User: The target is an anti-anti-sigma regulatory factor from Pseudomonadota, possibly just one domain of it, and the binder is a nanobody.

Target: MSSVIVDEQGSEVIISINGRFDFNILQEFRDAYSSLESSSKAFVVDLGKTEYIDSSALGMLLNMKNHLGSDDQGIEIRNCQPNLKKIFSIAHFDKKFLFK

Starting nanobody: QVQLQESGGGLVAAGGSLRLSCAASGNTFSILMTGWYRQAPGKERELVASIFGNGATDYADSVKGRFTISRDNAKNTVYLAMASLKPEDTAVYYCAALAPVRRGGSEIDFDAKLYWGQGTQVTVSS

Computed backbone of the complex, before any changes:
Amino acid sequence: MSSVIVDEQGSEVIISINGRFDFNILQEFRDAYSSLESSSKAFVVDLGKTEYIDSSALGMLLNMKNHLGSDDQGIEIRNCQPNLKKIFSIAHFDKKFLFK
Amino acid sequence: QVQLQESGGGLVAAGGSLRLSCAASGNTFSILMTGWYRQAPGKERELVASIFGNGATDYADSVKGRFTISRDNAKNTVYLAMASLKPEDTAVYYCAALAPVRRGGSEIDFDAKLYWGQGTQVTVSS
């Protein structure tokens, strides 16, 4: 079971993924960053409660970056668990996203 | 759990083209990313192109616009089309797949590593 929670805190939009970051949340994840008002906000993807990713999750993050026109490390990935951070590092996502 | 076999390397004149193939076997359903890497003698292995489950692609700046990664899911094969080749593209090219690790025959704990092919030589003459 997975969920996407969106929280606006000032100029930040925090997108939290609980459980599985997989194809089943594609539309919900896309909706979280694709609104017209989102173009002026800083985006954070919080993976602190993310337990699993599938083959689509990496591509969904790249699609987000491309949609927003974000520079490298302009989108923050927050609280990523060590096993997932290893996967992102192997995929060279530490060059494209800011990991905190 | 994933085996990879590269083919298509060889000697080509500068400005020429080659297409590399990477055939995957084993647990190919679980692959998170397939990448093409290259290593020139005395240099570190570098990622030059990658393709993800949803079809998204990424390229190193040094090859952008000249190399194209693609995938044929029916054949479990990833390709690297290389055009406008330069002598500095000379390297052993490796295919790699980022895929989950199985531990002791149990269901997969979530961890992953790169599984590597044996490599194919590309030599670009001036």

What is the site like?

Reply: It is mostly helical. Nonpolar target residues such as Leu58, Leu62, Ile87, Ile90 and Phe93 lie near a polar stretch containing Asp54 and Ser55, and near Lys86 and Lys96. All three CDR loops of the nanobody touch it. Numbering is sequential along each chain, not an antibody scheme. The structures and binding effects are all predictions, so experiments could disagree.

User: Does changing the binder's aspartate 58 to tryptophan reduce affinity?

Reply: Yes, predicted affinity falls sharply, and the mutant has no reliable pose. Asp58, in CDR2, forms a salt bridge with the target's Lys96. Tryptophan removes the charge and adds bulk, either of which could be responsible.

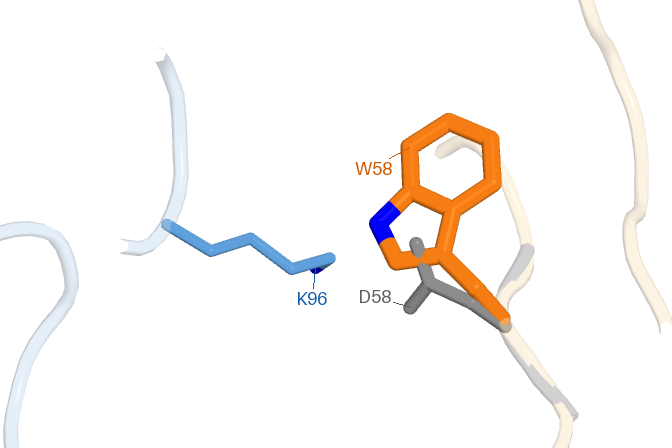
Aspartate 58 to tryptophan near target Lys96, overlaid on the earlier pose, with the old side chain gray, the new one orange and target residues blue. Here and below, any dashes link polar atoms that lie close in one sampled model; a bond that most other predictions lack is treated as absent in the text.

User: Would a mutant with arginine 102 to proline outcompete the starting design?

Reply: Yes, it is predicted to, and it becomes the best design so far. Neither residue at this CDR3 position holds a lasting contact, and the binder's Leu32 actually loses touch with target Ile87. Proline may stiffen the loop, but the contacts don't explain the gain.

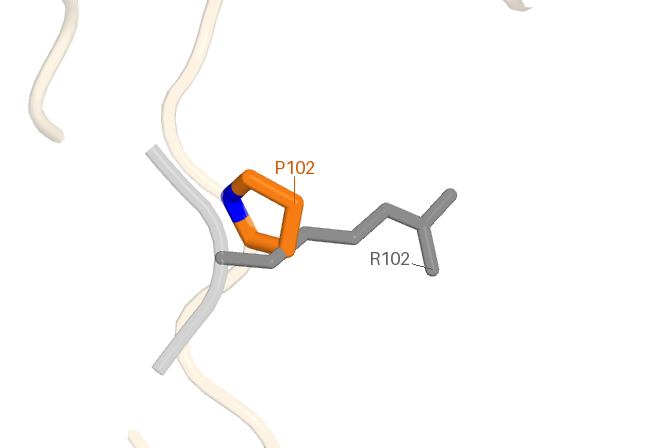
Arginine 102 to proline, with no target residue close enough to draw.

User: Briefly: leucine 32 to phenylalanine and binding?

Reply: No real predicted effect, so leucine stays. In CDR1, Leu32 rests against the target's Asp54, while the ring also reaches Ile53, Ser55, Leu58 and Ile87. New contacts appear elsewhere too, but binder Gly53 loses its backbone hydrogen bond with target Ser55. The gains and the loss may cancel.

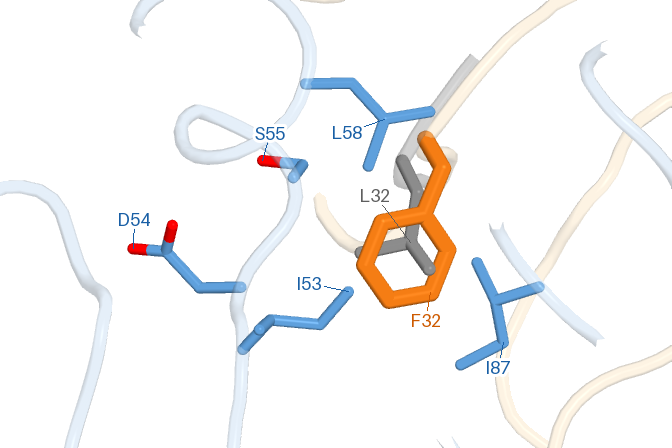
Leucine 32 to phenylalanine beside target Ile53, Asp54, Ser55, Leu58 and Ile87.

User: Relative to the best design so far, is phenylalanine 29 to isoleucine tighter or looser?

Reply: Neither; modelled affinity is about equal, and phenylalanine remains. This CDR1 residue only grazes the target's Ser55, and isoleucine makes no consistent contact, so little seems to be at stake.

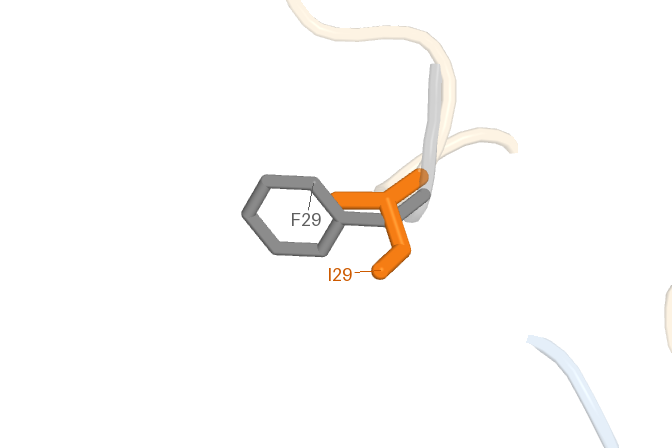
Phenylalanine 29 to isoleucine, with no target residue within drawing range.

User: Do leucine 98 to phenylalanine, phenylalanine 110 to leucine and alanine 112 to leucine together reduce affinity?

Reply: Yes, computed affinity drops steeply, with no dependable pose. All three sit in CDR3. Leu98 meets the target's Ile90, Phe110 lies against Tyr52, Ile53, Leu84 and Ile87, and Ala112 touches Ile87 while its backbone hydrogen-bonds to Lys86. The replacements are all nonpolar, which suggests a problem of shape, but this mutant cannot single one out.

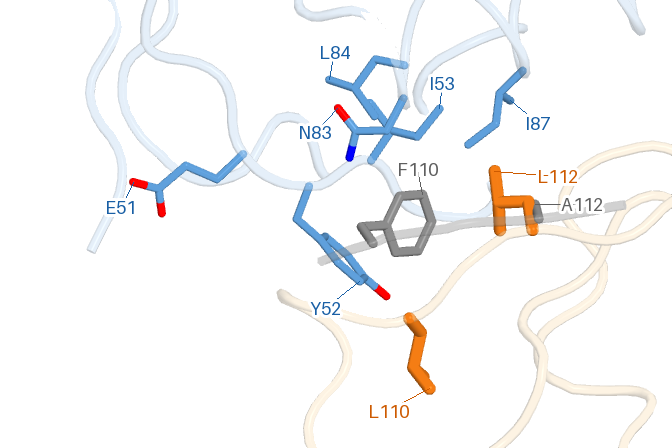
Phenylalanine 110 to leucine and alanine 112 to leucine, overlaid on the earlier pose near target Tyr52, Ile53, Leu84 and Ile87.

User: Would leucine 32 to isoleucine outcompete the best design so far?

Reply: No, it is expected to lose. The side chain trades the target's Asp54 for Ser55 and Leu58. Isoleucine is the same size as leucine but branches closer to the backbone, which may fit this spot less comfortably.

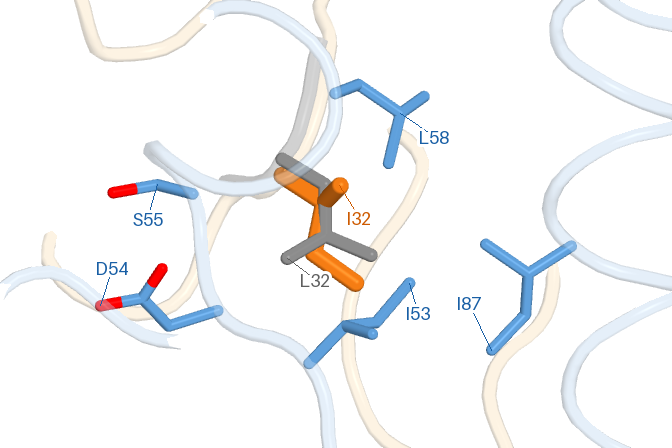
Leucine 32 to isoleucine beside target Asp54, Ser55 and Leu58.

User: In brief, what does isoleucine 31 to asparagine do to binding?

Reply: It badly impairs predicted binding. Ile31, in CDR1, merely brushes the target's Ser55, and asparagine brushes Ser55 and Ser56. Binder Met33 and Gly53 gain hydrogen bonds to Ser55, while Leu32 comes off target Asp54. Those shifts hardly account for so large a loss; perhaps isoleucine supports the loop's shape.

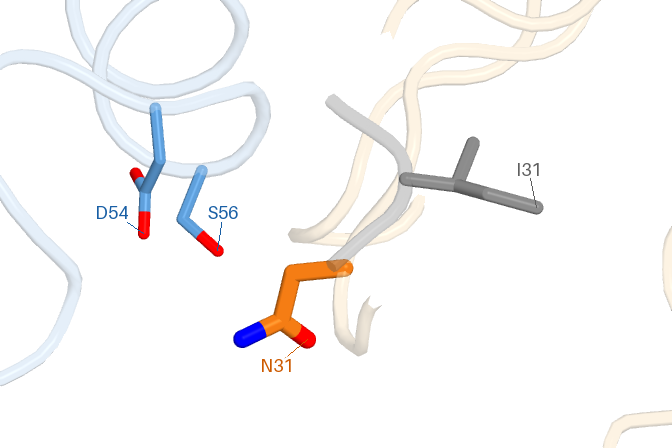
Isoleucine 31 to asparagine near target Asp54 and Ser56, with the old binder overlaid on the new pose.

User: Is a mutant with leucine 32 to phenylalanine, aspartate 58 to glutamate and leucine 98 to asparagine tighter or looser?

Reply: Far looser in the prediction, with no credible pose. Phe32 was tolerated alone, so suspicion falls on the other two or on the combination. Glutamate keeps the charge facing the target's Lys96 but lengthens its reach, and asparagine puts a polar group where leucine met target Ile90.

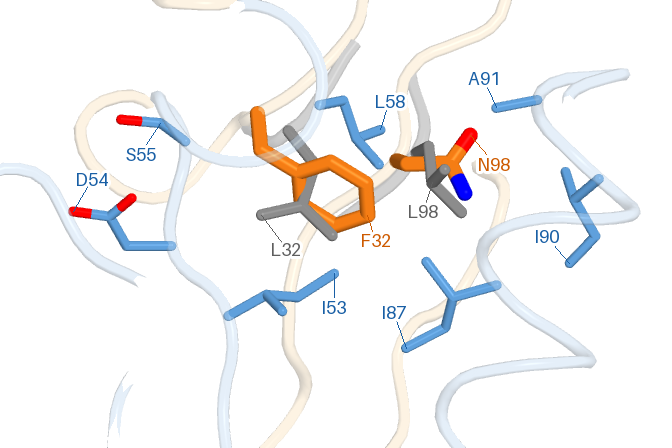
Leucine 32 to phenylalanine and leucine 98 to asparagine, overlaid on the earlier pose near target Asp54, Leu58, Ile87 and Ile90.

User: Does proline 100 to arginine lower affinity?

Reply: No, predicted affinity rises, making this the best design so far. Proline had no stable contact from this CDR3 position. Arginine lies against the target's Tyr52 and hydrogen-bonds both to it and to the Ile53 backbone, a good use of a long side chain tipped with donors. Binder Phe110 gives up target Ile53 and a hydrogen bond to Asn83, but binder Leu32, Ala56 and Leu98 pick up Ile87, Gly59 and Ala91, respectively.

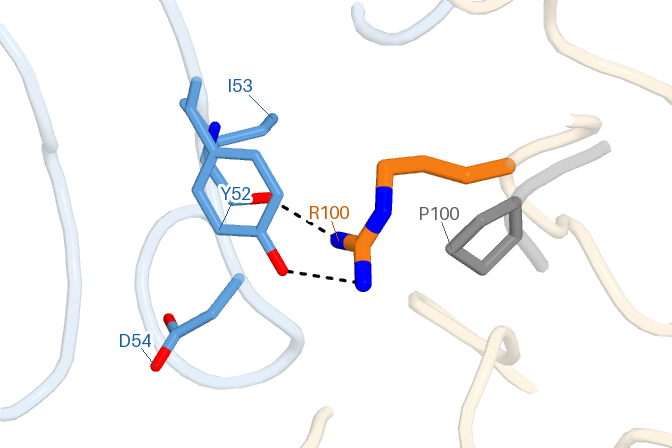
Proline 100 to arginine beside target Tyr52, Ile53 and Asp54.

User: Would alanine 112 to tyrosine outcompete that design?

Reply: No, it is predicted to lose heavily, and no convincing pose emerges. Ala112 sits against the target's Lys86 and Ile87, with its backbone hydrogen-bonded to Lys86. So close an approach probably leaves no room for a ring.

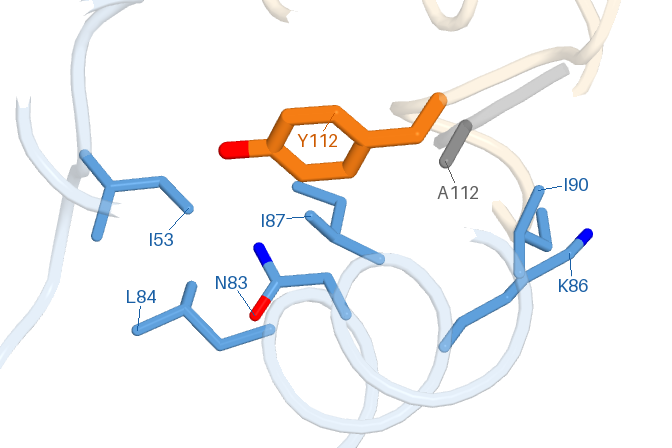
Alanine 112 to tyrosine, overlaid on the earlier pose near target Asn83, Lys86, Ile87 and Ile90.

User: Briefly: glycine 53 to tyrosine and binding?

Reply: It greatly weakens modelled binding. Gly53, in CDR2, hydrogen-bonds backbone to backbone with the target's Ser55. Tyrosine only leans on that serine, and binder Phe52, Asn54 and Ala56 lose contacts at target Ser56 and Gly59. The added bulk probably pushes the loop off the helix.

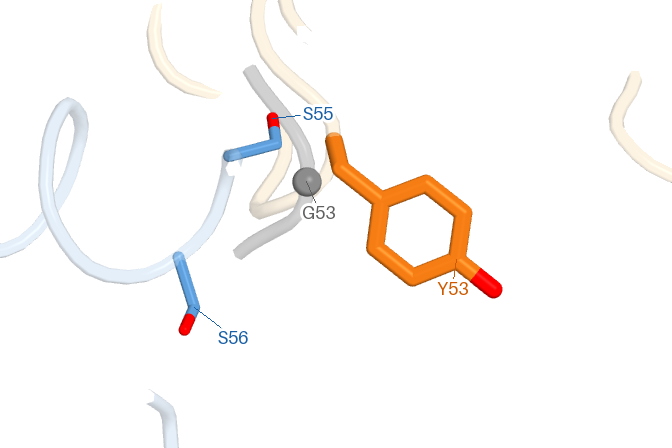
Glycine 53 to tyrosine beside target Ser55 and Ser56.

User: Is leucine 32 to glutamate tighter or looser than the best design so far?

Reply: Much looser, by prediction. Glutamate still touches the target's Asp54 and hydrogen-bonds to the Ser55 backbone, but leaves Ile87. Binder Gly53 loses its backbone-to-backbone pairing with Ser55, and Arg100 its hydrogen bond to target Tyr52. A negative charge is probably unwelcome between an aspartate and a nonpolar patch.

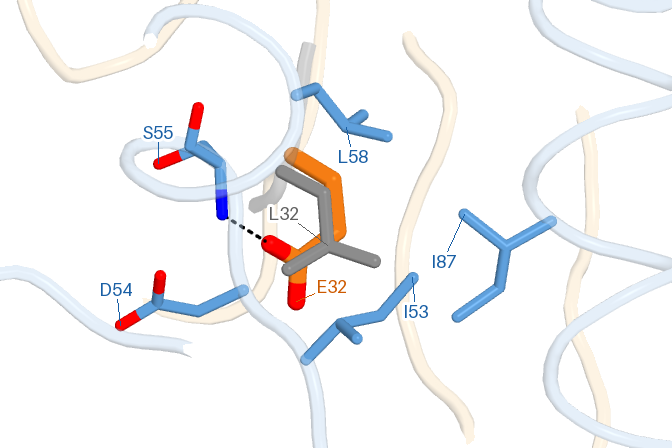
Leucine 32 to glutamate beside target Asp54, Ser55 and Ile87.

User: Does leucine 98 to phenylalanine, on its own, reduce affinity?

Reply: Yes, expected affinity falls a long way, and the pose becomes uncertain. Leu98 now nestles among the target's Ile87, Ile90 and Ala91, where a rigid ring is probably too large. This replacement could have been enough to undo the earlier triple mutant containing it, though the background differs.

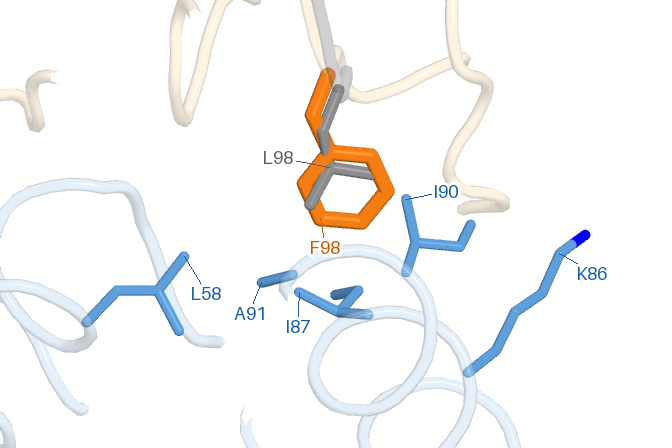
Leucine 98 to phenylalanine, overlaid on the earlier pose near target Ile87, Ile90 and Ala91.

User: Would arginine 103 to leucine outcompete the best design so far?

Reply: Probably not; they are predicted to be evenly matched, so it is not carried forward. Neither side chain engages the target persistently from this part of CDR3. Binder Phe110 regains its backbone hydrogen bond to target Asn83, with no evident benefit.

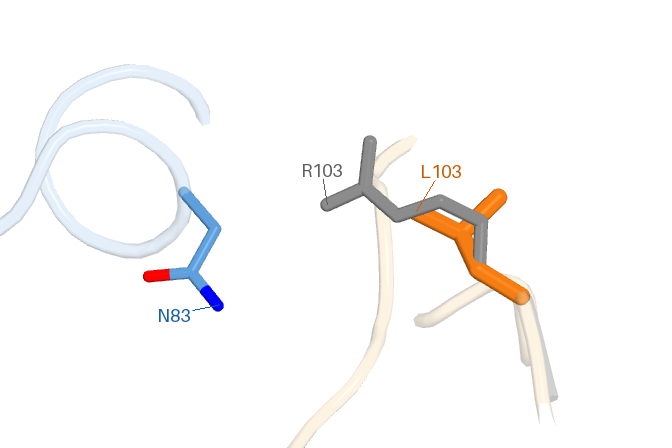
Arginine 103 to leucine, with target Asn83 nearby.

User: In short, how does glycine 53 to methionine affect binding?

Reply: It severely impairs computed binding. Methionine touches the target's Ser55 and still hydrogen-bonds to it through its own backbone, but the backbone-to-backbone pairing is gone. A flexible chain and a ring both fare poorly here, suggesting that the close approach depends on glycine.

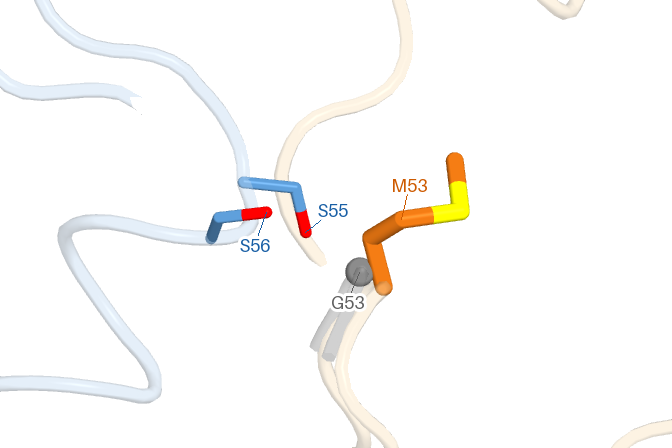
Glycine 53 to methionine beside target Ser55 and Ser56.

User: Is arginine 100 to glutamate a tighter or a looser binder?

Reply: A much looser one, as modelled. Glutamate still touches and hydrogen-bonds to the target's Tyr52, but loses the bond to the Ile53 backbone. Binder Leu98 and Ala112 also lose packing against target Ala91 and Lys86. Glutamate cannot donate to a backbone carbonyl as arginine can, and nearby target Asp54 may repel it.

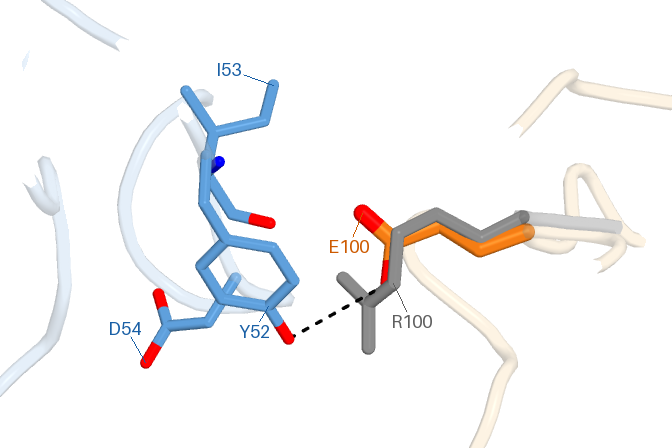
Arginine 100 to glutamate beside target Tyr52, Ile53 and Asp54.

User: Do asparagine 54 to leucine, arginine 103 to isoleucine and isoleucine 108 to threonine together reduce affinity?

Reply: No, predicted affinity increases, and all three enter the best design so far. In CDR2, Asn54 touched the target's Ser56 and Gly59, whereas leucine keeps Ser56 and reaches the nonpolar Phe23, Leu26 and Met60. Binder Ala56 also gains target Leu62. In CDR3, position 103 stays out of contact, and position 108 touches target Glu51 with either residue. Burying leucine is a plausible source of the gain, but no mutant tests it alone.

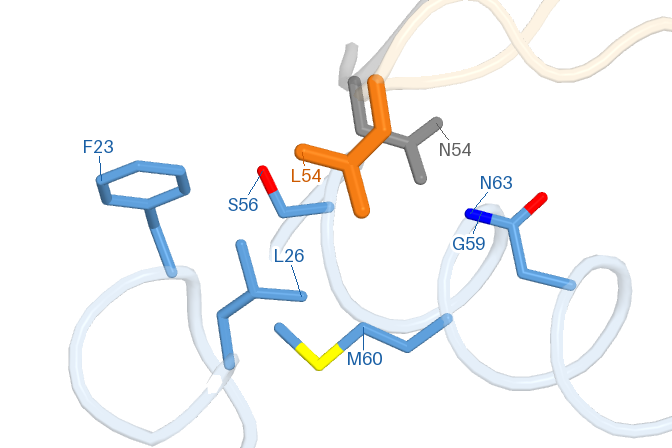
Asparagine 54 to leucine beside target Phe23, Leu26, Ser56, Gly59 and Met60.

User: Would threonine 108 to glycine outcompete that design?

Reply: Probably not; the predictions are about level, so threonine stays. Glycine gives up contact with the target's Glu51 and makes a backbone hydrogen bond to Asn83. Binder Glu107 gains packing on target Arg20, while Leu98 loses Ala91. The side chain at 108 appears dispensable.

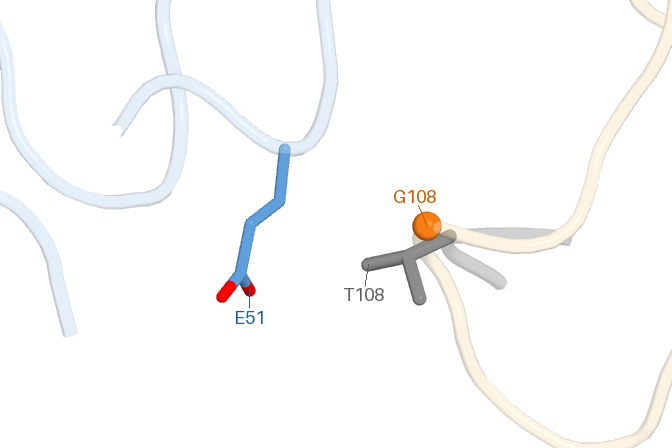
Threonine 108 to glycine beside target Glu51.

User: Which design comes out best overall?

Reply: The one carrying asparagine 54 to leucine, proline 100 to arginine, arginine 102 to proline, arginine 103 to isoleucine and isoleucine 108 to threonine. It is predicted to bind far better than the start, with a confidently modelled interface.

Its sequence: QVQLQESGGGLVAAGGSLRLSCAASGNTFSILMTGWYRQAPGKERELVASIFGLGATDYADSVKGRFTISRDNAKNTVYLAMASLKPEDTAVYYCAALARVPIGGSETDFDAKLYWGQGTQVTVSS

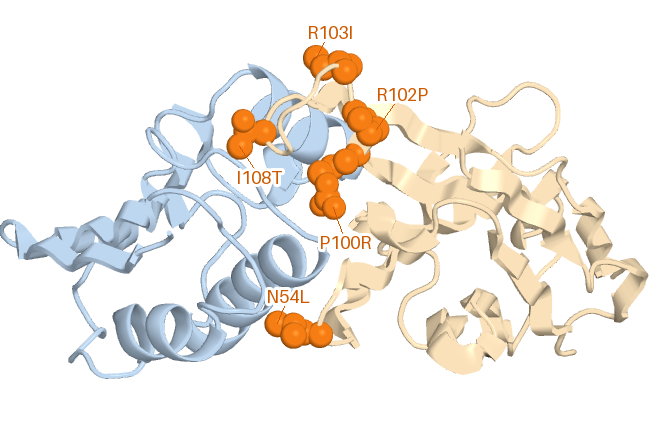
The whole final complex, with the target pale blue, the binder pale orange and the side chains that differ from the start as orange spheres.

User: What does this target want from a binder?

Reply: The predictions favor closely fitted nonpolar side chains. Binder Leu98 suits the target's Ile87, Ile90 and Ala91, and position 32 takes leucine or phenylalanine. Binder Phe52 covers target Leu58, Leu62 and Phe93, and Phe110 covers Tyr52, Leu84 and Ile87, though neither is tested alone. Leucine at 54 reaches target Phe23, Leu26 and Met60, but its benefit is seen only alongside other replacements.

Around that core, they favor binder Arg100 facing target Tyr52 and the Ile53 backbone. The best design also pairs binder Asp58, Glu107 and Asp111 with target Lys96, Arg20 and Lys86, respectively. Gly53 and Ala112 should stay small where the backbone comes close to the target. Ile31 and Pro102 are worth keeping despite little or no contact, while positions 29, 103 and 108 look more forgiving.

The predictions disfavor bulk at binder positions 53, 58, 98 and 112, negative charge at 32 or 100, isoleucine at 32 and asparagine at 31.